Interviewer: Which surface of hydrogenase maturation factor HypA, from Parabacteroides distasonis, does this minibinder cover?

The target is: MHELSIARSIVELVEEQADNRGASVVEELELEIGHLSGVEIQTLEFALDSAIKGSKLEKARIIRHYIEGEGQCSDCETIFPMNALFSPCPHCGSYLVKILKGKELRVKSIVIKKE

The starting binder is: QTVRIPLADKNGKYEIIPENEEYTDEELMQFLKQFLKDIKKMSDKIFIRNVKHFAKLVRNDKKLLRKILKELDKQKQTKRVKYIKKSIKFLLKQ

Folding the sequences together gives this model.
Amino acid sequence: MHELSIARSIVELVEEQADNRGASVVEELELEIGHLSGVEIQTLEFALDSAIKGSKLEKARIIRHYIEGEGQCSDCETIFPMNALFSPCPHCGSYLVKILKGKELRVKSIVIKKE
Amino acid sequence: QTVRIPLADKNGKYEIIPENEEYTDEELMQFLKQFLKDIKKMSDKIFIRNVKHFAKLVRNDKKLLRKILKELDKQKQTKRVKYIKKSIKFLLKQ
Repeated sequence: MHELSIARSIVELVEEQADNRGASVVEELELEIGHLSGVEIQTLEFALDSAIKGSKLEKARIIRHYIEGEGQCSDCETIFPMNALFSPCPHCGSYLVKILKGKELRVKSIVIKKE
Repeated sequence: QTVRIPLADKNGKYEIIPENEEYTDEELMQFLKQFLKDIKKMSDKIFIRNVKHFAKLVRNDKKLLRKILKELDKQKQTKRVKYIKKSIKFLLKQ
């Protein structure tokens, strides 16, 4: 369910940015989606398909960048791939891990038609 | 003419959901369960450090602390499990 709310928030943000620039059509939407963001990718895709109907994004090409999780151990400084939020350092077992990548959920850019 | 408008920056200005610094109760229970799975695989030094880290995350939530104790009571009562329980009971007295 929260994927639908996320999709609506994406559309609202993008339409606000387009409106601020006097554009009636958004031709492209570029998203960054981290694997540690907690978002179900297929569910978000269905929610976006629904949310863009009747919006300025209705015919937009949607570009999705999936960003893999990466953490750094605060105890031994090892950098390692993460596929879950509470992944211990594979070198020392510490759970004191700084997430470097993978929590992204944002609009990277849009393409609008001016004039 | 078409124009690309960059929206994301280093400050995360156009984040749909901000990167959170706080965990939900459900996420903290997941932390506990994963930690318990790995409890034998770490040195004493790392174990104590991990307990301190977890305690810091949960110390201000008495309802969660009681829930954690219930989960710990379900475990085999090894020395390490008892150590965690003692730490949680200390936090409840604060």

Designer: Its opening strand and loop follow a target strand and the neighbouring helix, while two binder helices cover a loop region. Computation alone supplies the structures and decides whether a mutation strengthens, weakens or maintains binding. Each candidate is compared with the template, the best design so far.

Interviewer: What happens with p.Glu15Tyr + p.Ile46Trp?

Designer: The pair is expected to reduce affinity, and no reliable pose emerges. Tyrosine cannot keep the binder loop's salt bridge to target Arg106, and tryptophan may crowd target Gly93. Either could be responsible.

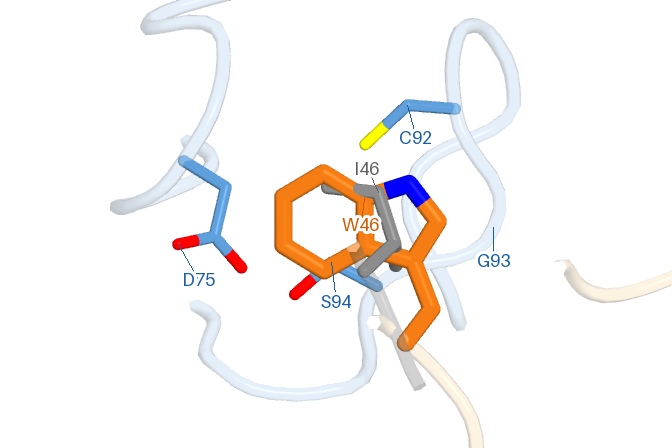
Binder p.Ile46Trp near target Gly93 and Ser94, with the old side chain gray, the new orange and target residues blue. Each close-up shows one of several predicted models, with close polar atoms joined by dashes; the text follows the consensus of the predictions, so the two can differ.

Interviewer: And p.Thr2His + p.Lys41Phe + p.Ile46Thr?

Designer: Predicted binding is about the same. Histidine keeps the strand's contact with target Lys113 and adds a hydrogen bond to target Glu27. Binder Thr46 still meets target Gly93, while position 41 makes no steady contact.

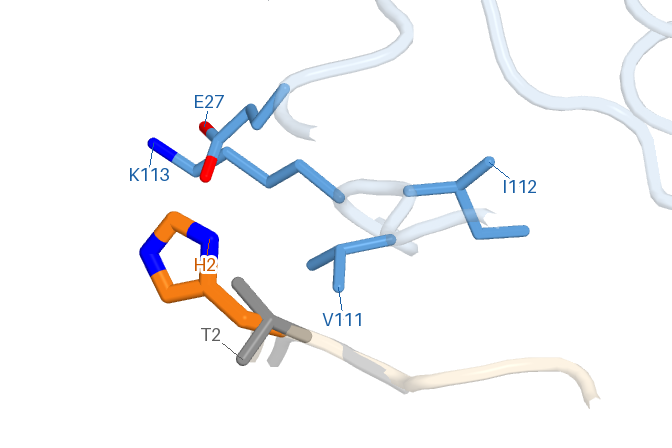
Binder p.Thr2His beside target Glu27 and Lys113.

Interviewer: What about p.Gln1Phe + p.Val3Ala + p.Leu7Tyr?

Designer: This is a poorer predicted binder, of uncertain placement. Tyrosine may not fit where leucine nestles against target Gln17, Val107 and Ile110, and alanine offers target Lys114 less surface than valine.

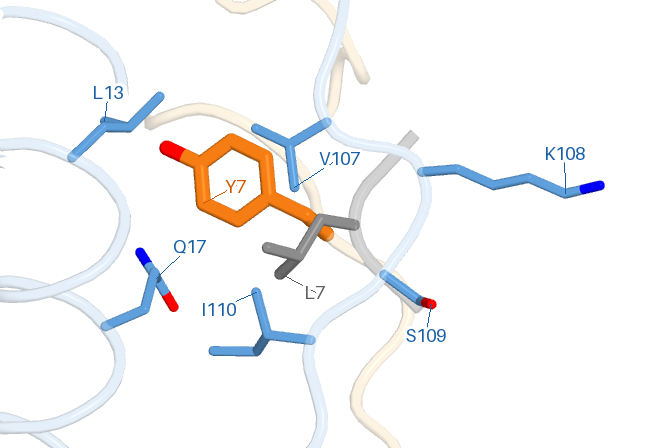
Binder p.Leu7Tyr with target Gln17, Val107 and Ile110.

Interviewer: How does p.Lys41Phe + p.Ile46Thr fare by itself?

Designer: It is predicted to be harmless, without improving the template. Binder Phe41 again finds no steady partner, and the smaller, polar threonine preserves contact with target Gly93.

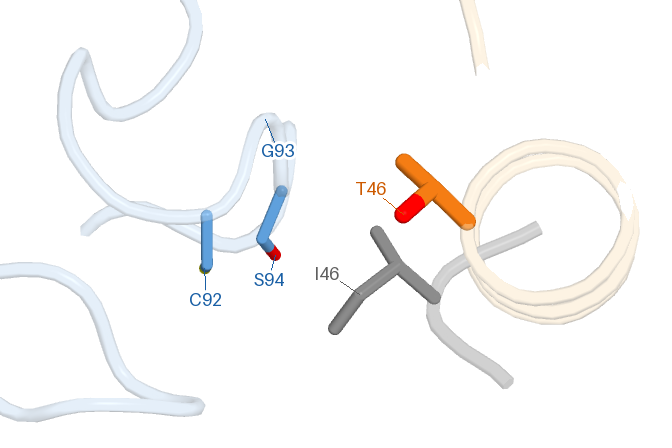
Binder p.Ile46Thr near target Cys92, Gly93 and Ser94.

Interviewer: And p.Thr2Asn + p.Tyr14Arg + p.Gln34Met?

Designer: Expected affinity hardly moves. Asparagine shifts contact from target Lys113 to Val111, and methionine retains a backbone hydrogen bond to target Tyr95. Arginine gives up tyrosine's packing against target Leu13 and Gln17, suggesting that ring is dispensable.

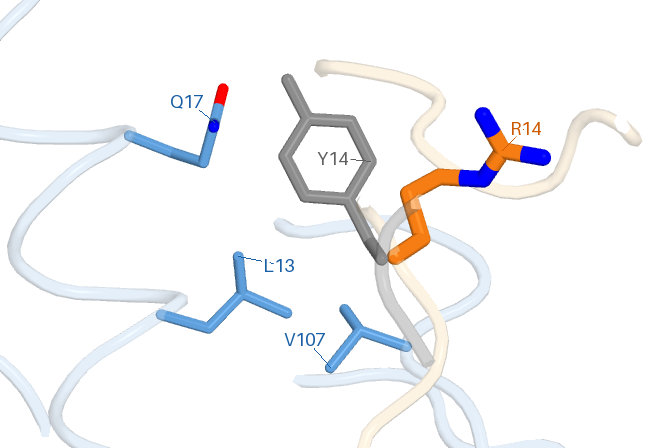
Binder p.Tyr14Arg with target Leu13, Gln17 and Val107.

Interviewer: What follows from p.Ile5Tyr + p.Ile16Val + p.Asp38Ile?

Designer: The candidate is predicted to bind more weakly, with its pose unresolved. Valine shortens a side chain resting on target Ile6, Ile10 and Leu105, and tyrosine may crowd target Ile110 and Ile112. Isoleucine cannot reproduce aspartate's hydrogen bond to target Tyr95.

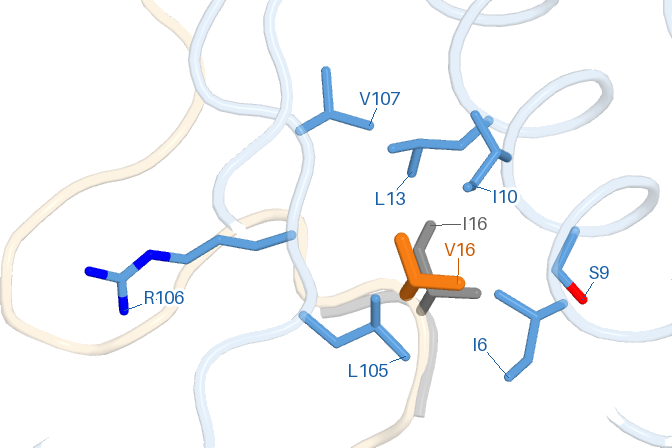
Binder p.Ile16Val among target Ile6, Ile10 and Leu105.

Interviewer: How about p.Phe31Met + p.Asp38Met + p.Asn50Met?

Designer: Together they are predicted to be harmful, leaving no trustworthy pose. The binder helices lose an aromatic ring against target Phe86 and Tyr95, plus polar groups that hydrogen-bond to target Gly93 and Tyr95. Flexible, nonpolar methionine probably substitutes poorly.

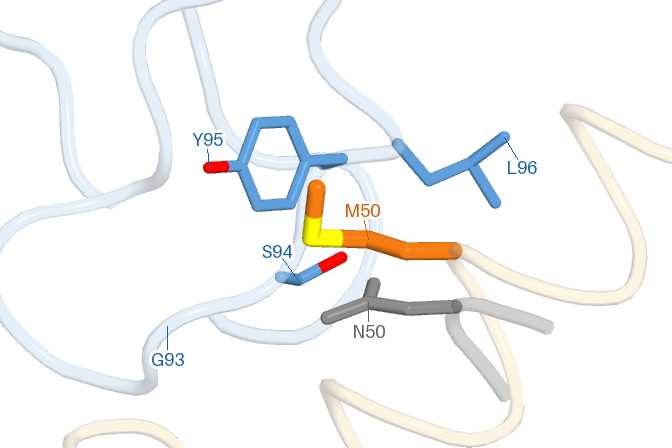
Binder p.Asn50Met, laid onto the template's pose, near target Gly93 and Tyr95.

Interviewer: And p.Glu19Lys + p.Asn20Gln + p.Phe31Ile?

Designer: Modelled affinity stays level. Isoleucine still touches target Phe86 and Tyr95, so a ring seems optional here. The new lysine approaches the likewise positive target Arg106, and glutamine loses a backbone hydrogen bond to target Lys103. A new salt bridge from binder Glu27 to Lys103 may compensate.

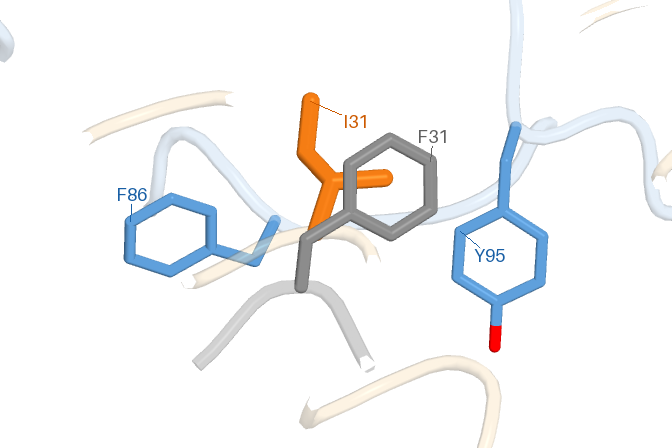
Binder p.Phe31Ile beside target Phe86 and Tyr95.

Interviewer: What does p.Ile5Leu + p.Asn60Asp do?

Designer: It is predicted to be neutral. Leucine, similarly sized and hydrophobic, keeps the strand's contacts with target Arg21, Ile110 and Ile112. Binder position 60 has no lasting target contact either way.

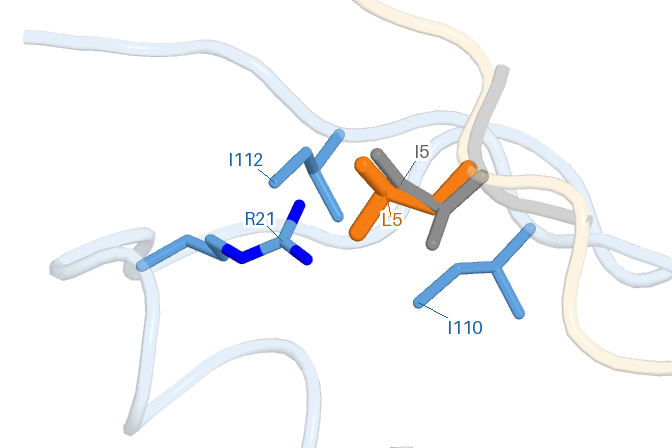
Binder p.Ile5Leu with target Arg21, Ile110 and Ile112.

Interviewer: And p.Glu27Val + p.Arg49Tyr?

Designer: Weaker binding is predicted, and the arrangement is uncertain. In the template, binder Glu27 lies against target Phe86, and binder Arg49 pairs with target Asp75. Losing that salt bridge is a plausible cause, though valine may contribute.

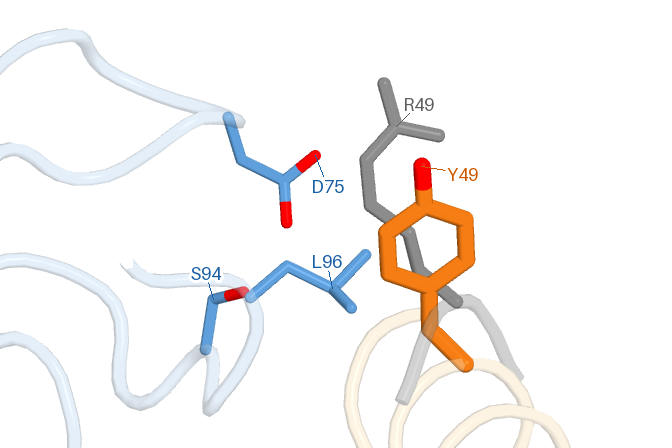
Binder p.Arg49Tyr near target Asp75.

Interviewer: What of p.Pro6Ser + p.Ala8Pro + p.Asp38Glu?

Designer: These are expected to reduce affinity, with no dependable pose to inspect. Binder Ala8 makes backbone hydrogen bonds with target Val107 and Lys108. Proline lacks an amide hydrogen and could disrupt that pairing, but its effect is not isolated.

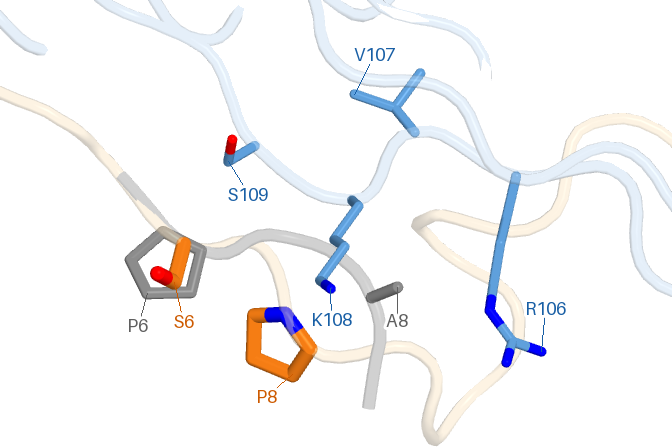
Binder p.Pro6Ser + p.Ala8Pro alongside target Val107, Lys108 and Ser109.

Interviewer: How does p.Thr2His + p.Val3Trp compare?

Designer: It roughly matches the template in predicted affinity. Histidine again hydrogen-bonds to target Glu27. Tryptophan leans on target Ile112 instead of Lys114 while preserving the backbone pairing, which may explain the tolerance.

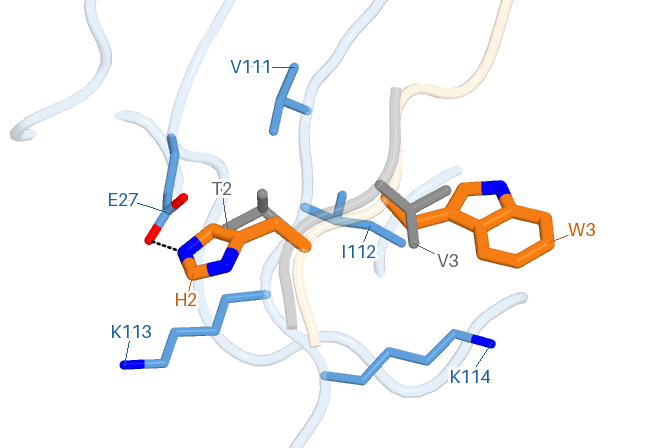
Binder p.Thr2His + p.Val3Trp with target Glu27, Ile112 and Lys114.

Interviewer: And p.Ile16Ala + p.Asn50Gln?

Designer: That gives a poorer predicted binder, which cannot be placed reliably. Alanine removes most of the side chain covering target Ile6, Ile10 and Leu105. Glutamine's extra length may misalign the hydrogen bonds asparagine makes to the target backbone at Gly93 and Tyr95.

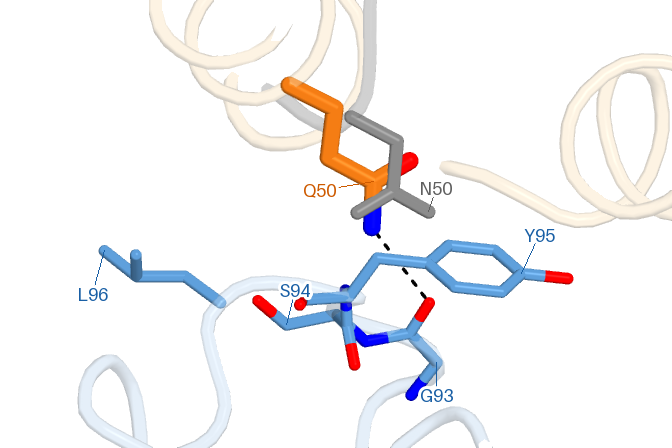
Binder p.Asn50Gln near target Gly93, Ser94 and Tyr95.

Interviewer: What happens with p.Gln1Asn + p.Tyr14Gly + p.His53Tyr?

Designer: This candidate is predicted to bind far more tightly and becomes the template. Glycine trades packing against target Leu13 and Gln17 for a backbone hydrogen bond with Val107, perhaps because it lets the loop bend more freely. Tyrosine keeps histidine's contacts with target Tyr95 and Leu96, and asparagine keeps the backbone bond to target Lys114.

Elsewhere, binder Ile16, Ile46 and Leu57 gain contacts with target Ser9, Asp75 and Phe86, respectively, while binder Ala8 and Asp38 lose hydrogen bonds to target Val107 and Tyr95. No single mutation can take the credit.

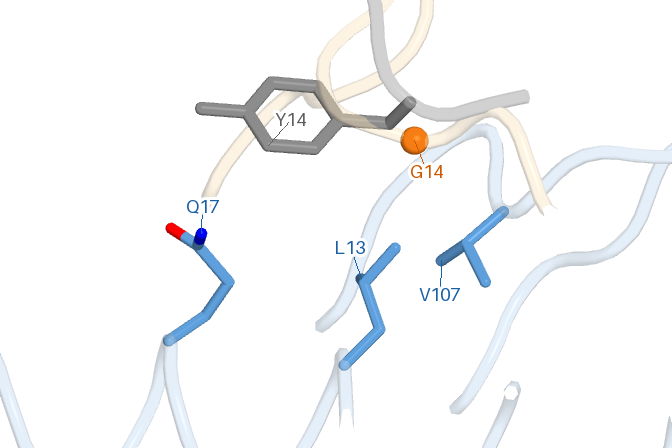
Binder p.Tyr14Gly with target Leu13, Gln17 and Val107.

Interviewer: And p.Asn1Val + p.Lys13Leu?

Designer: Expected affinity is essentially unchanged, so the template stays. Binder position 1 bonds to target Lys114 through its backbone, which valine also supplies. Position 13 only grazes target Leu13 with either side chain.

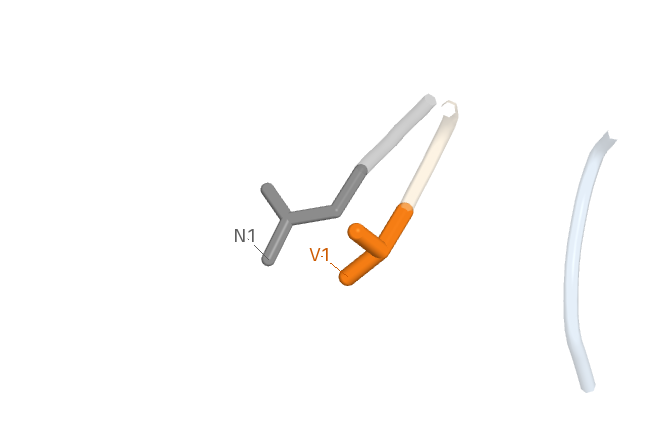
Binder p.Asn1Val, with no target residue close enough to draw.

Interviewer: What about p.Gln34Ser + p.Arg49Lys?

Designer: The pair is expected to enhance affinity and is carried forward. Serine keeps the backbone bond to target Tyr95 and replaces glutamine's packing with a side-chain hydrogen bond. Lysine retains the salt bridge to target Asp75 without arginine's packing, and binder Tyr53 now reaches target Phe86. The smaller side chains may let the helices settle better.

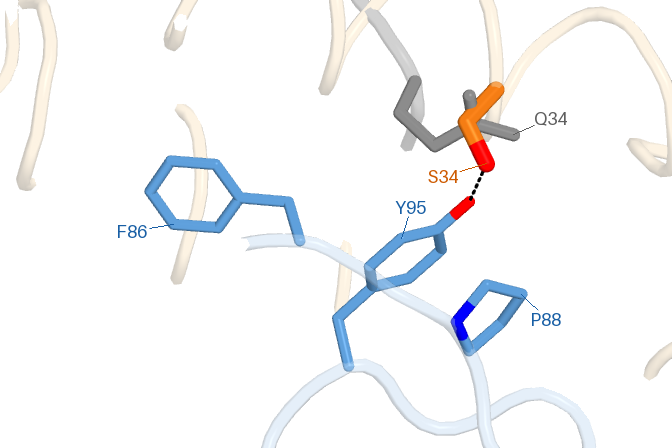
Binder p.Gln34Ser near target Phe86, Pro88 and Tyr95.

Interviewer: Which design comes out best overall?

Designer: The one carrying p.Gln1Asn + p.Tyr14Gly + p.Gln34Ser + p.Arg49Lys + p.His53Tyr, a far better predicted binder than the start.

Its sequence is: NTVRIPLADKNGKGEIIPENEEYTDEELMQFLKSFLKDIKKMSDKIFIKNVKYFAKLVRNDKKLLRKILKELDKQKQTKRVKYIKKSIKFLLKQ

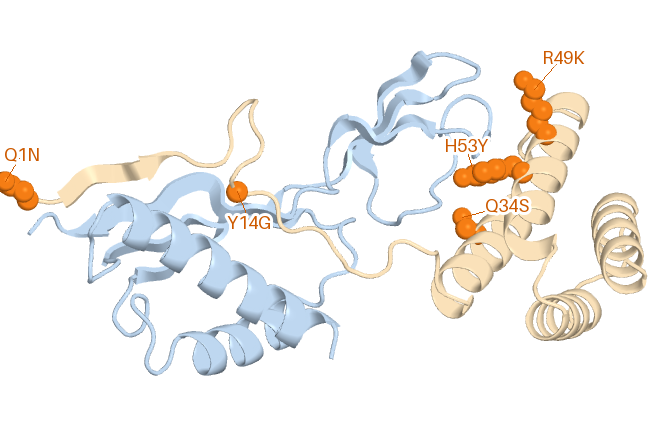
The final complex, with the target pale blue, the binder pale orange and side chains differing from the start as orange spheres.

Interviewer: So what does this target want from a binder?

Designer: The predictions favor backbone pairing along target Leu105 to Lys114, supported by aliphatic side chains at binder positions 5, 7 and 16. Binder Arg4 complements target Glu28 and Glu30, and binder Glu15 complements target Arg106.

Around target Phe86 and Tyr95, they favor hydrophobic binder residues at 31, 35 and 57, hydrogen bonds from Ser34 and Asn50, and a positive charge at 49 facing target Asp75. Binder Gly14 and Tyr53 belong to the combination with the largest predicted gain.

They argue against shrinking binder Ile16, replacing Asn50, removing the salt bridges, or placing proline at 8 or bulky aromatics at 5, 7 or 46. Each warning is tentative, because those mutations all come with others.